# An antibody Fv against a plant C2 domain

The starting design is an antibody Fv modelled across the strands and loops of a C2 domain from Arabidopsis thaliana multiple C2 domain and transmembrane region protein 6. All structures and binding effects here come from computation, not experiment.

Target: MNKLVVEIVDASDLMPKDGQGSASPFVEVEFDEQRQRTQTRFKDLNPQWNEKLVFNVGDLKRLNNKTVDVTVYDDRRDNQPGKFLGRVKIAGAVVPLSESESGVQRYPLDK

Starting design: VH: QITLKESGPTLVKPTQTLTLTCTFSGFSLKVSYKHVSWIRQPPGKALEWLALIKSDDKKKNNPSLKSRLTVTKDTSKNQVVLTMTNMDPVDTATYYCARVDPSGSMDYWGQGTLVTVSS VL: DIQMTQSPSSLSTSVGDRVTITCRASQGIGKSLAWYQQKPGKAPKLLIYEASNLESGVASRFSGSGSGTDFTFTISSLQPEDVATYFCQQGSYYPFTFGQGTKLEIK

Predicted structure:
């Protein structure tokens, strides 16, 4: 069974958008009807997660038509609207097909 | 305080289309990572997840119901609408709407509405 | 679809007893596992999210543990108001799926 491994290392300089002064970020990754998330880092604008999220890949030929949707959220508790802090969409066509071709890349967050 | 409430017909004839509205308050789908799901529970049976609509209008449907389901939202009215075509007596169930948090859990539920499909 | 298998299907025990319910996923779901309580005629109530986190306002006698495929829900000291059906639910794969439930009674 083919697997997609997404390692969420860290983020830096996260900006809370509603003037709260801090955020408690986690990362959600969606791929091909699958979703996983990191743990929340409590009140940390420069969080470090070092988590591997593993997804099933059905048809490798169709990977080119899929995206890896990475969204950073502020984990707001009870009765508060949550906020996204940014997102990255990574095309399946650029995903390395072997571990030896993989590496750590830093992406600017949109929005 | 967060509330959700289901509204719509309680009796539907076989082959008809069911339309249910979830009206919610205390949160918004406009800029939030919160989502709304529809779930049903036939009498005495397990819960079955039906569909989800996200704040960014992305939708997920239970593939076992294929094209019978349509979910839409009106963020200005804080409403989500479920449409389910070609109703059958086996679709008799209590229908719930619920808020989905980023853990994939449903943290607030409506009280539910029983929909009976009968001649 | 991810099959969620609960055990036991029913349980009858005494006030003050420790209750353990298990849930197994047909493939790995990380920690995206919730536990719900449902009383007759009522909507489910979320008790535990992300396998082990207690929802706000839920009594501390409830707890959860596990990751991957095997999960456990525990009531440390059963109270009369805990008579209900308990469900697990996975949130890693669409469609979201529920266990068949465990009916808990007091003898």

Binder residues are marked VH or VL and numbered sequentially along each chain; unmarked residues are the target's. CDR-L3 runs alongside Glu33 to Arg35, CDR-H3 also meets Arg35, and CDR-H2 lysines face Glu30, Glu33 and Asp69. Each mutant is compared with the parent sequence, the best design so far.

## Around the Arg35 strand

VL Glu50 rests against Arg37. What does VL Glu50Lys do?

Prediction: A large loss, with no reliable binding pose. Repulsion between lysine and Arg37 is a likely cause.

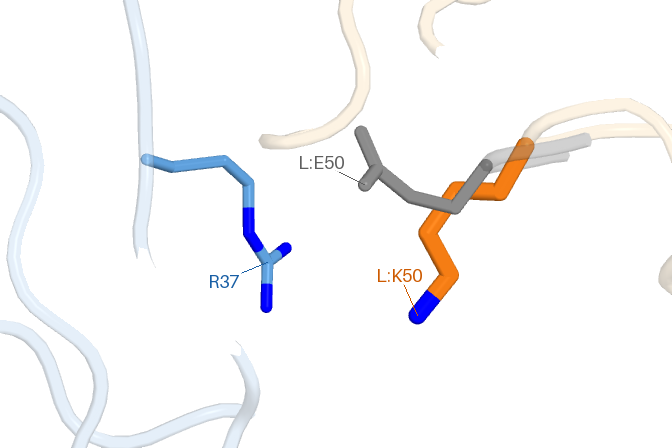
VL Glu50Lys beside Arg37, with the old side chain gray, the new one orange and the target blue. These views use one predicted model apiece and draw its polar contacts as dashes; only those that persist from model to model count as bonds in the text.

VL Tyr93 lies against Gln34 and hydrogen-bonds to Asn56. How does VL Tyr93Asp fare?

Prediction: The loss is large, and the placement uncertain. Aspartate probably lacks the surface and reach to replace the ring.

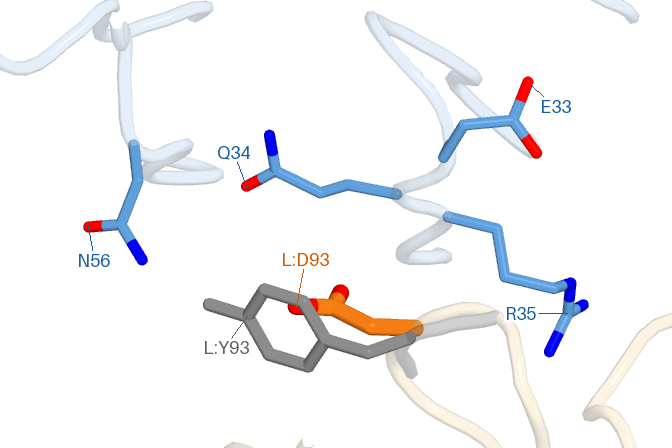
VL Tyr93Asp, overlaid on the parent's pose, near Gln34 and Asn56.

VH Pro102 touches Phe26, and its backbone hydrogen-bonds to Arg35. What follows from VH Pro102Thr?

Prediction: Essentially no change, so proline stays. Threonine keeps both contacts and adds a hydrogen bond to Arg37, perhaps offset by VL Tyr94 losing its packing against Arg35.

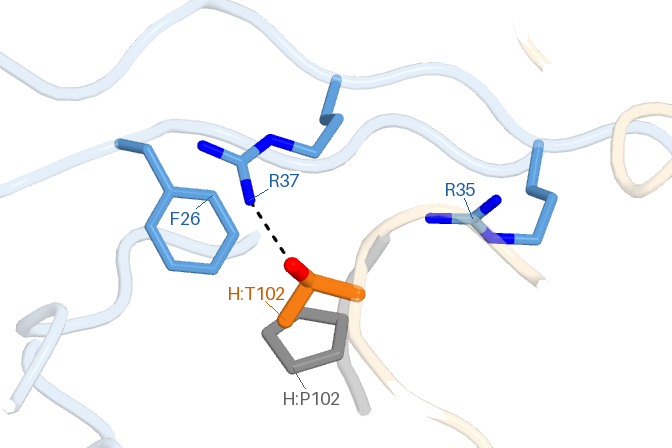
VH Pro102Thr with Phe26, Arg35 and Arg37.

VH Lys60 pairs with Glu33, while the backbones of VH Ser103 and VL Gly91 bond to Arg35. What about VH Lys60Asn + VH Ser103Glu + VL Gly91Pro?

Prediction: A large loss, without a dependable pose. Asparagine cannot form the salt bridge and proline may distort CDR-L3, but the effects cannot be separated.

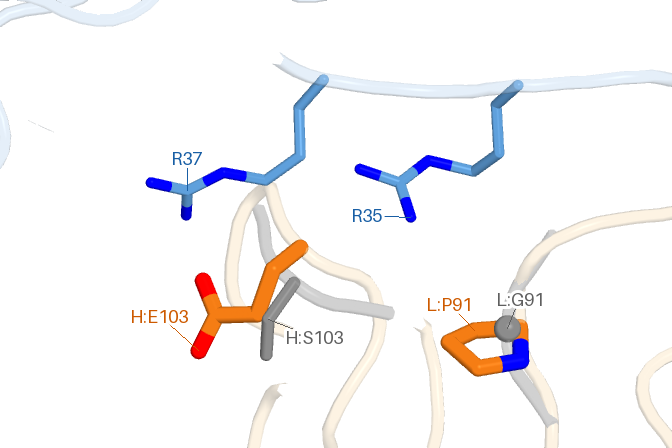
VH Ser103Glu + VL Gly91Pro, overlaid on the parent's pose, near Arg35 and Arg37.

## CDR-H1 and CDR-L3

VH Tyr33 contacts Tyr73 and Gly82 and hydrogen-bonds to the Arg76 backbone. What happens with VH Tyr33Arg?

Prediction: This mutant takes a large loss and has no clear docking position. Arginine may be unwelcome beside a loop already carrying several positive charges.

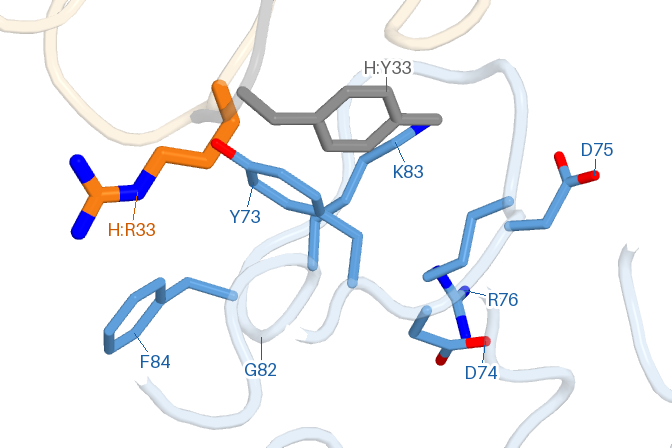
VH Tyr33Arg among Tyr73, Arg76 and Gly82.

VL Tyr49 leans on Arg77, and VL Tyr94 contacts Glu30, Glu33 and Arg35. Suppose both change along with VH Tyr33: what does VH Tyr33Ile + VL Tyr49Asp + VL Tyr94Asn give?

Prediction: A large loss, leaving the pose unresolved. Removing three aromatic rings probably strips away too much packing.

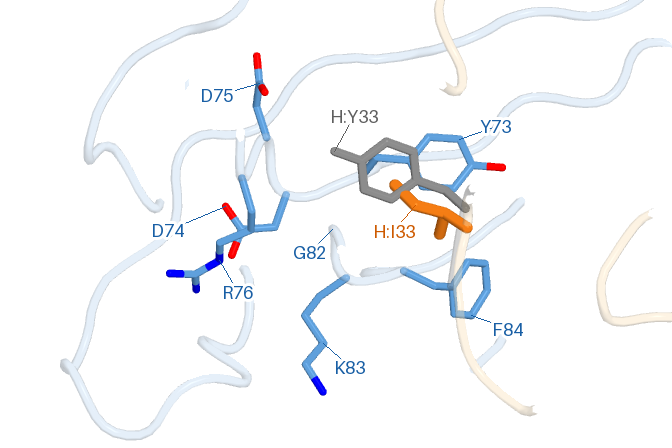
VH Tyr33Ile near Tyr73, Arg76 and Gly82.

VH Ser32 grazes Gly82, VH Lys34 grazes Arg76, and VL Ser92 bonds to Arg35 backbone to backbone. Where does VH Ser32Asn + VH Lys34Glu + VL Ser92Ile lead?

Prediction: To a loss. The modelled complex is too uncertain for its contacts to explain why.

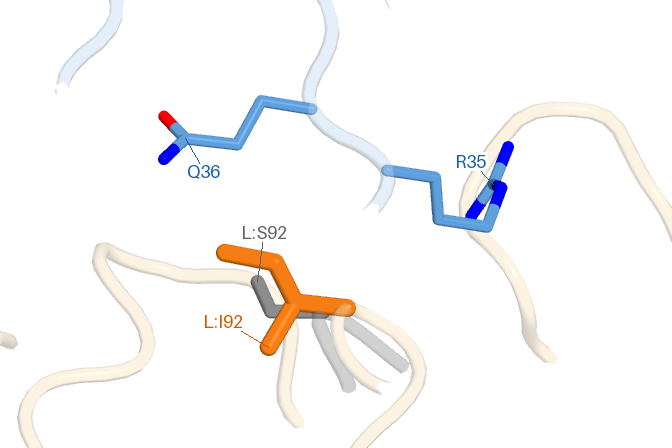
VL Ser92Ile beside Arg35 and Gln36.

VH Tyr33 meets Tyr73, while the backbones of VL Gly91 and VL Tyr94 bond to Arg35 and Glu33 respectively. How about VH Tyr33Leu + VL Gly91Gln + VL Tyr94Pro?

Prediction: A large loss, and no trustworthy pose emerges. Among several possible causes, proline lacks the amide hydrogen used in backbone pairing.

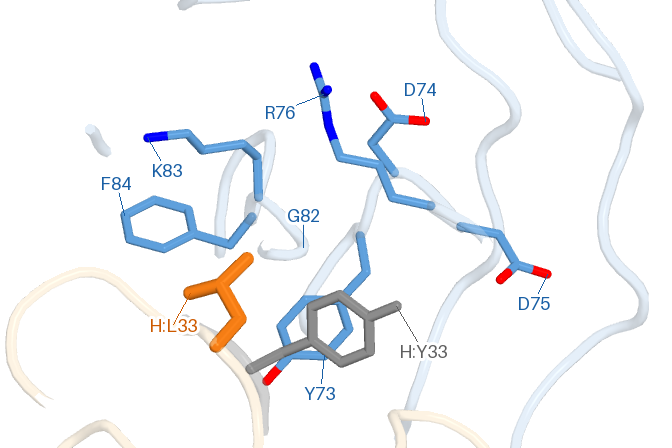
VH Tyr33Leu, overlaid on the parent's pose, near Tyr73 and Gly82.

VL Phe96 sits against Arg35. What is the effect of VL Phe96Met?

Prediction: A loss, with the binding geometry in doubt. A flat aromatic face probably supports arginine's charged group better than flexible methionine does.

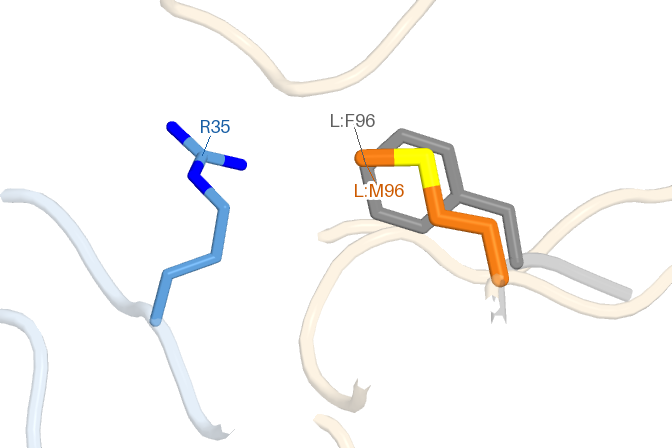
VL Phe96Met beside Arg35.

## The VH loops

VH Ser32, VH Lys34 and VH Tyr108 only brush Gly82, Arg76 and Asn79 respectively. What comes of VH Ser32Asp + VH Lys34Thr + VH Tyr108Ser?

Prediction: A large gain, making this the parent sequence. VH Asp32 meets Pro81, while the other two new residues make no lasting contact. Salt bridges appear from VH Asp56 to Lys89 and from VH Lys60 to Glu30, although some contacts elsewhere disappear. The changes may together let the Fv settle differently.

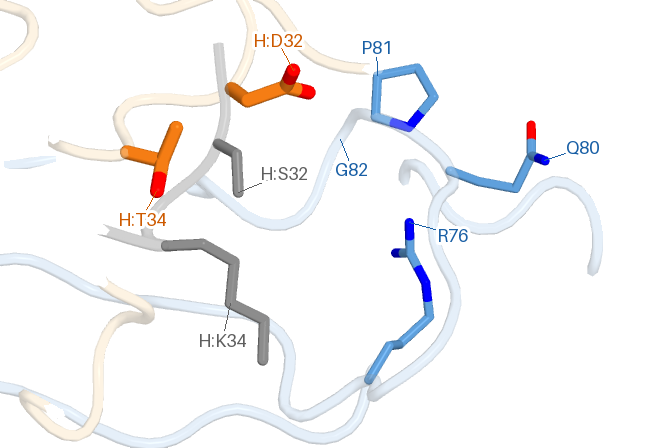
VH Ser32Asp + VH Lys34Thr near Arg76, Pro81 and Gly82.

VH Lys60 now forms salt bridges with Glu30 and Glu33. How does VH Lys60His compare?

Prediction: It brings a gain and is carried forward. Histidine hydrogen-bonds to both glutamates. VH Lys58 adds a salt bridge to Glu30 and no longer sits close to the like-charged Lys89, and VL Tyr94 regains a hydrogen bond to Glu30. One fewer lysine may relieve charge crowding in CDR-H2.

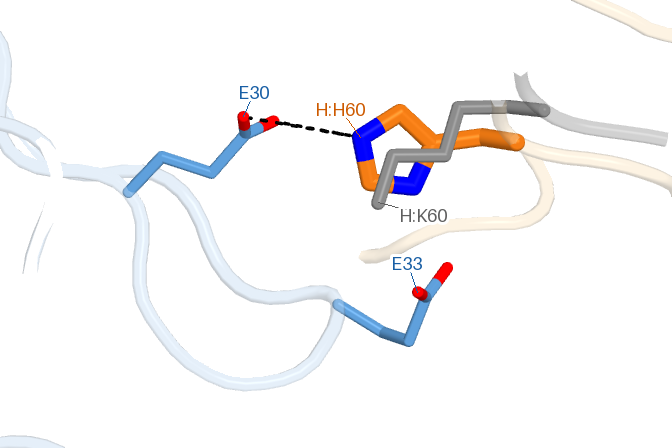
VH Lys60His with Glu30 and Glu33.

In this parent sequence, VH Asp32 skims Pro81, Gly82 and Phe84, VH Pro102 touches Tyr73 and Arg35, and VL Ser92 pairs with Arg35. What does VH Asp32Asn + VH Pro102Lys + VL Ser92Val do?

Prediction: A loss. The lysine gains a salt bridge to Asp75, but the bridges from VH Asp56 to Lys89 and VH Asp101 to Arg77 break, and VL Tyr49 leaves Arg77. Those costs seem to outweigh the new contact.

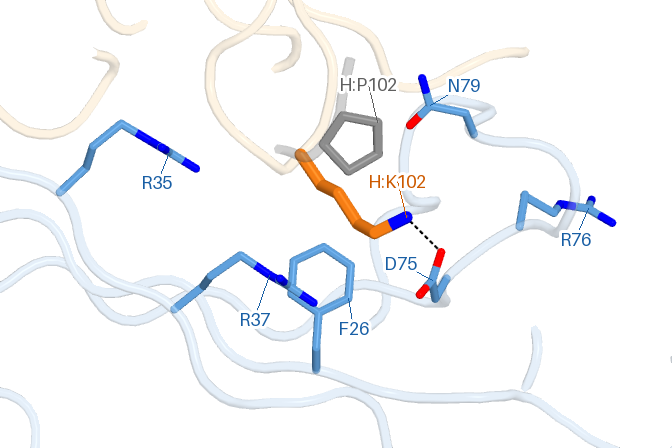
VH Pro102Lys near Phe26, Arg37 and Asp75, with the parent overlaid on the mutant's pose.

VH Val31 lightly touches Lys17. If it changes in place of VH Pro102, giving VH Val31Ile + VH Asp32Asn + VL Ser92Val, what results?

Prediction: Again a loss. VH Asn32 rests on Pro81, but the Lys89 salt bridge and the packing of VH Pro102 on Tyr73 are gone. Either of the two shared changes could contribute.

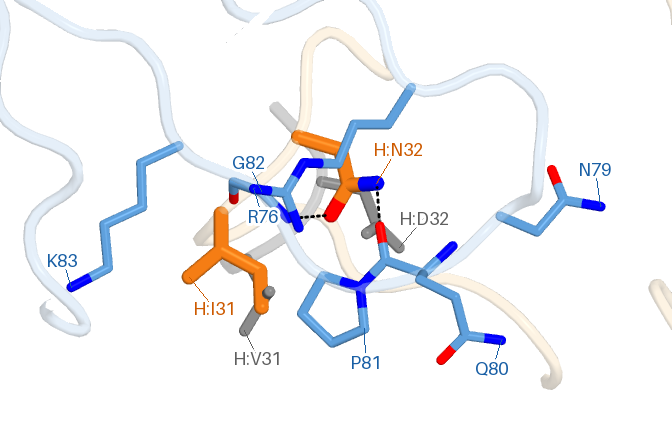
VH Val31Ile + VH Asp32Asn near Pro81 and Lys83, with the parent overlaid on the mutant's pose.

VH Lys54 pairs with Glu30, VH His60 bonds to Glu30 and Glu33, and VH Pro102 lies on Tyr73. What should we expect from VH Lys54Glu + VH His60Lys + VH Pro102Tyr?

Prediction: The loss is large. VH Lys60 bridges both glutamates and VH Tyr102 reaches Phe26 and Gly82, but VH Glu54 and VL Tyr94 fail to hold Glu30, and the Lys89 bridge goes. An acid facing this acidic patch is a plausible culprit.

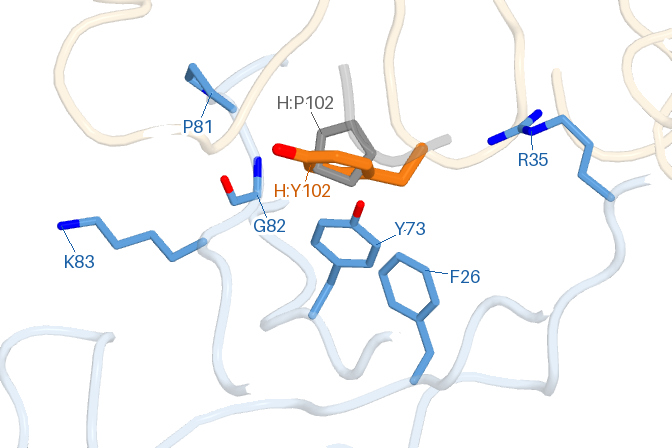
VH Pro102Tyr among Phe26, Arg35, Tyr73 and Gly82.

## The Arg77 loop and neighbouring strands

VH Tyr33 now lies against Thr71, Tyr73, Phe84 and Arg87, VH His60 holds both glutamates, and VL Glu55 pairs with Arg77. What of VH Tyr33Glu + VH His60Arg + VL Glu55Asp?

Prediction: A loss. VH Glu33 keeps only Tyr73 and Phe84, and VL Asp55, probably too short, misses Arg77. VH Arg60 bridges the target's Glu30 and Glu33, but VH Lys58 leaves Glu30 and again approaches Lys89.

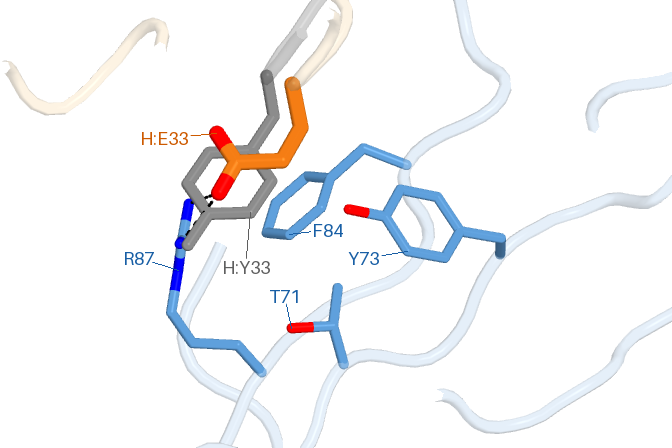
VH Tyr33Glu with Thr71, Tyr73, Phe84 and Arg87.

VL Ser92 holds Arg35 through its backbone. What does VL Ser92Val do alone?

Prediction: It causes a large loss. The backbone bond survives, yet VH Asp101, VL Tyr49 and VL Glu55 all release Arg77. A branched side chain may shift how the Fv sits, which would fit the losses in every mutant with valine or isoleucine here.

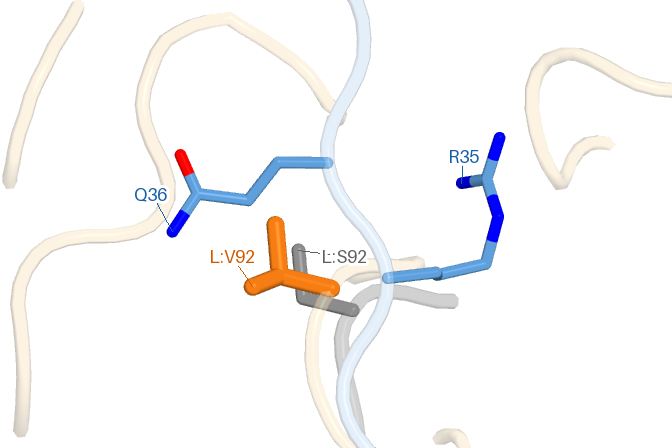
VL Ser92Val beside Arg35 and Gln36.

VH Asp101 and VL Tyr49 both contact Arg77, while VL Ser56 has no regular partner. How does VH Asp101Asn + VL Tyr49Phe + VL Ser56Glu turn out?

Prediction: A loss. Arg77 loses its packing partner and both salt bridges, the Lys89 bridge breaks, and VL Glu56 merely grazes Asn79. A new bridge from VH Asp32 to Lys83 apparently cannot compensate.

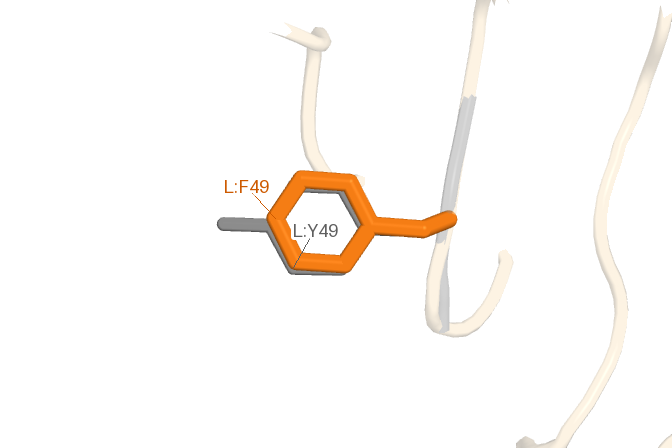
VL Tyr49Phe, with the parent overlaid on the mutant's pose and no target residue near enough to draw.

VH Val31 brushes Lys17, VH Tyr33 packs beside Phe84 and hydrogen-bonds to Arg87, and the VL Gly91 backbone bonds to Arg35. What happens with VH Val31Ile + VH Tyr33Phe + VL Gly91Ser?

Prediction: A gain, and all three changes are kept. VH Phe33 packs against Asn79 and Lys83, VH Ile31 skims Asn79 and Pro81, and VH Asp32 bonds to the Gly82 backbone. VL Ser91 keeps the backbone bond and adds another hydrogen bond to Arg35. Either region could account for the gain.

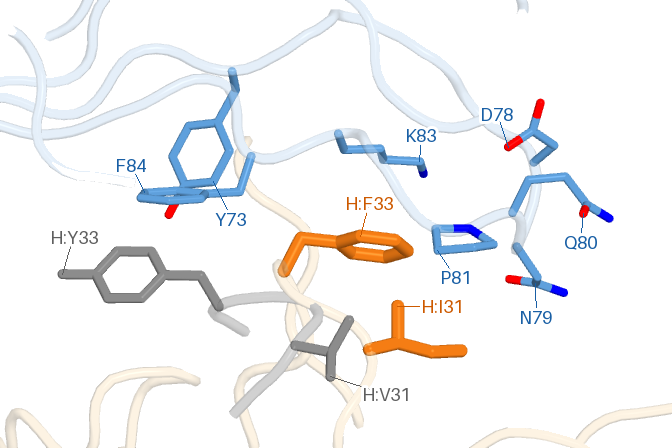
VH Val31Ile + VH Tyr33Phe near Asn79, Pro81 and Lys83.

## The whole interface

This mutant is the best overall, a large predicted gain over the start with a confidently modelled interface. It carries VH Val31Ile + Ser32Asp + Tyr33Phe + Lys34Thr + Lys60His + Tyr108Ser, together with VL Gly91Ser.

Final design: VH: QITLKESGPTLVKPTQTLTLTCTFSGFSLKIDFTHVSWIRQPPGKALEWLALIKSDDKKHNNPSLKSRLTVTKDTSKNQVVLTMTNMDPVDTATYYCARVDPSGSMDSWGQGTLVTVSS VL: DIQMTQSPSSLSTSVGDRVTITCRASQGIGKSLAWYQQKPGKAPKLLIYEASNLESGVASRFSGSGSGTDFTFTISSLQPEDVATYFCQQSSYYPFTFGQGTKLEIK

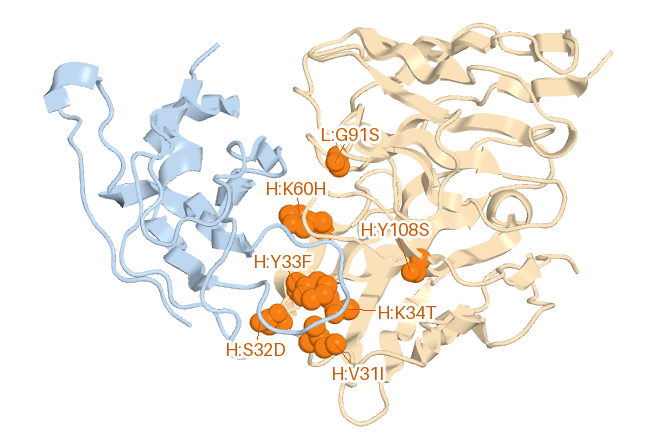
The final complex, with the target pale blue, the binder pale orange and side chains that differ from the start as orange spheres.

What does this target want? The predictions favor surrounding Arg35 with backbone hydrogen bonds from CDR-H3 and CDR-L3, small serines at VL 91 and 92, and aromatic rings at VL 93, 94 and 96. For the acidic patch around Glu30, they favor lysines at VH 54 and 58 with histidine at VH 60.

Arg77 is best served by acidic VH Asp101 and VL Glu55 beside VL Tyr49. The loop beyond it appears to suit aspartate at VH 32 and an aromatic ring at VH 33, though both final residues arrived with other changes.

The predictions argue against positive charge at VL 50 or VH 33, aspartate at VL 93, branched side chains at VL 92, and new contacts that come at the expense of those to Glu30, Arg77 or Lys89.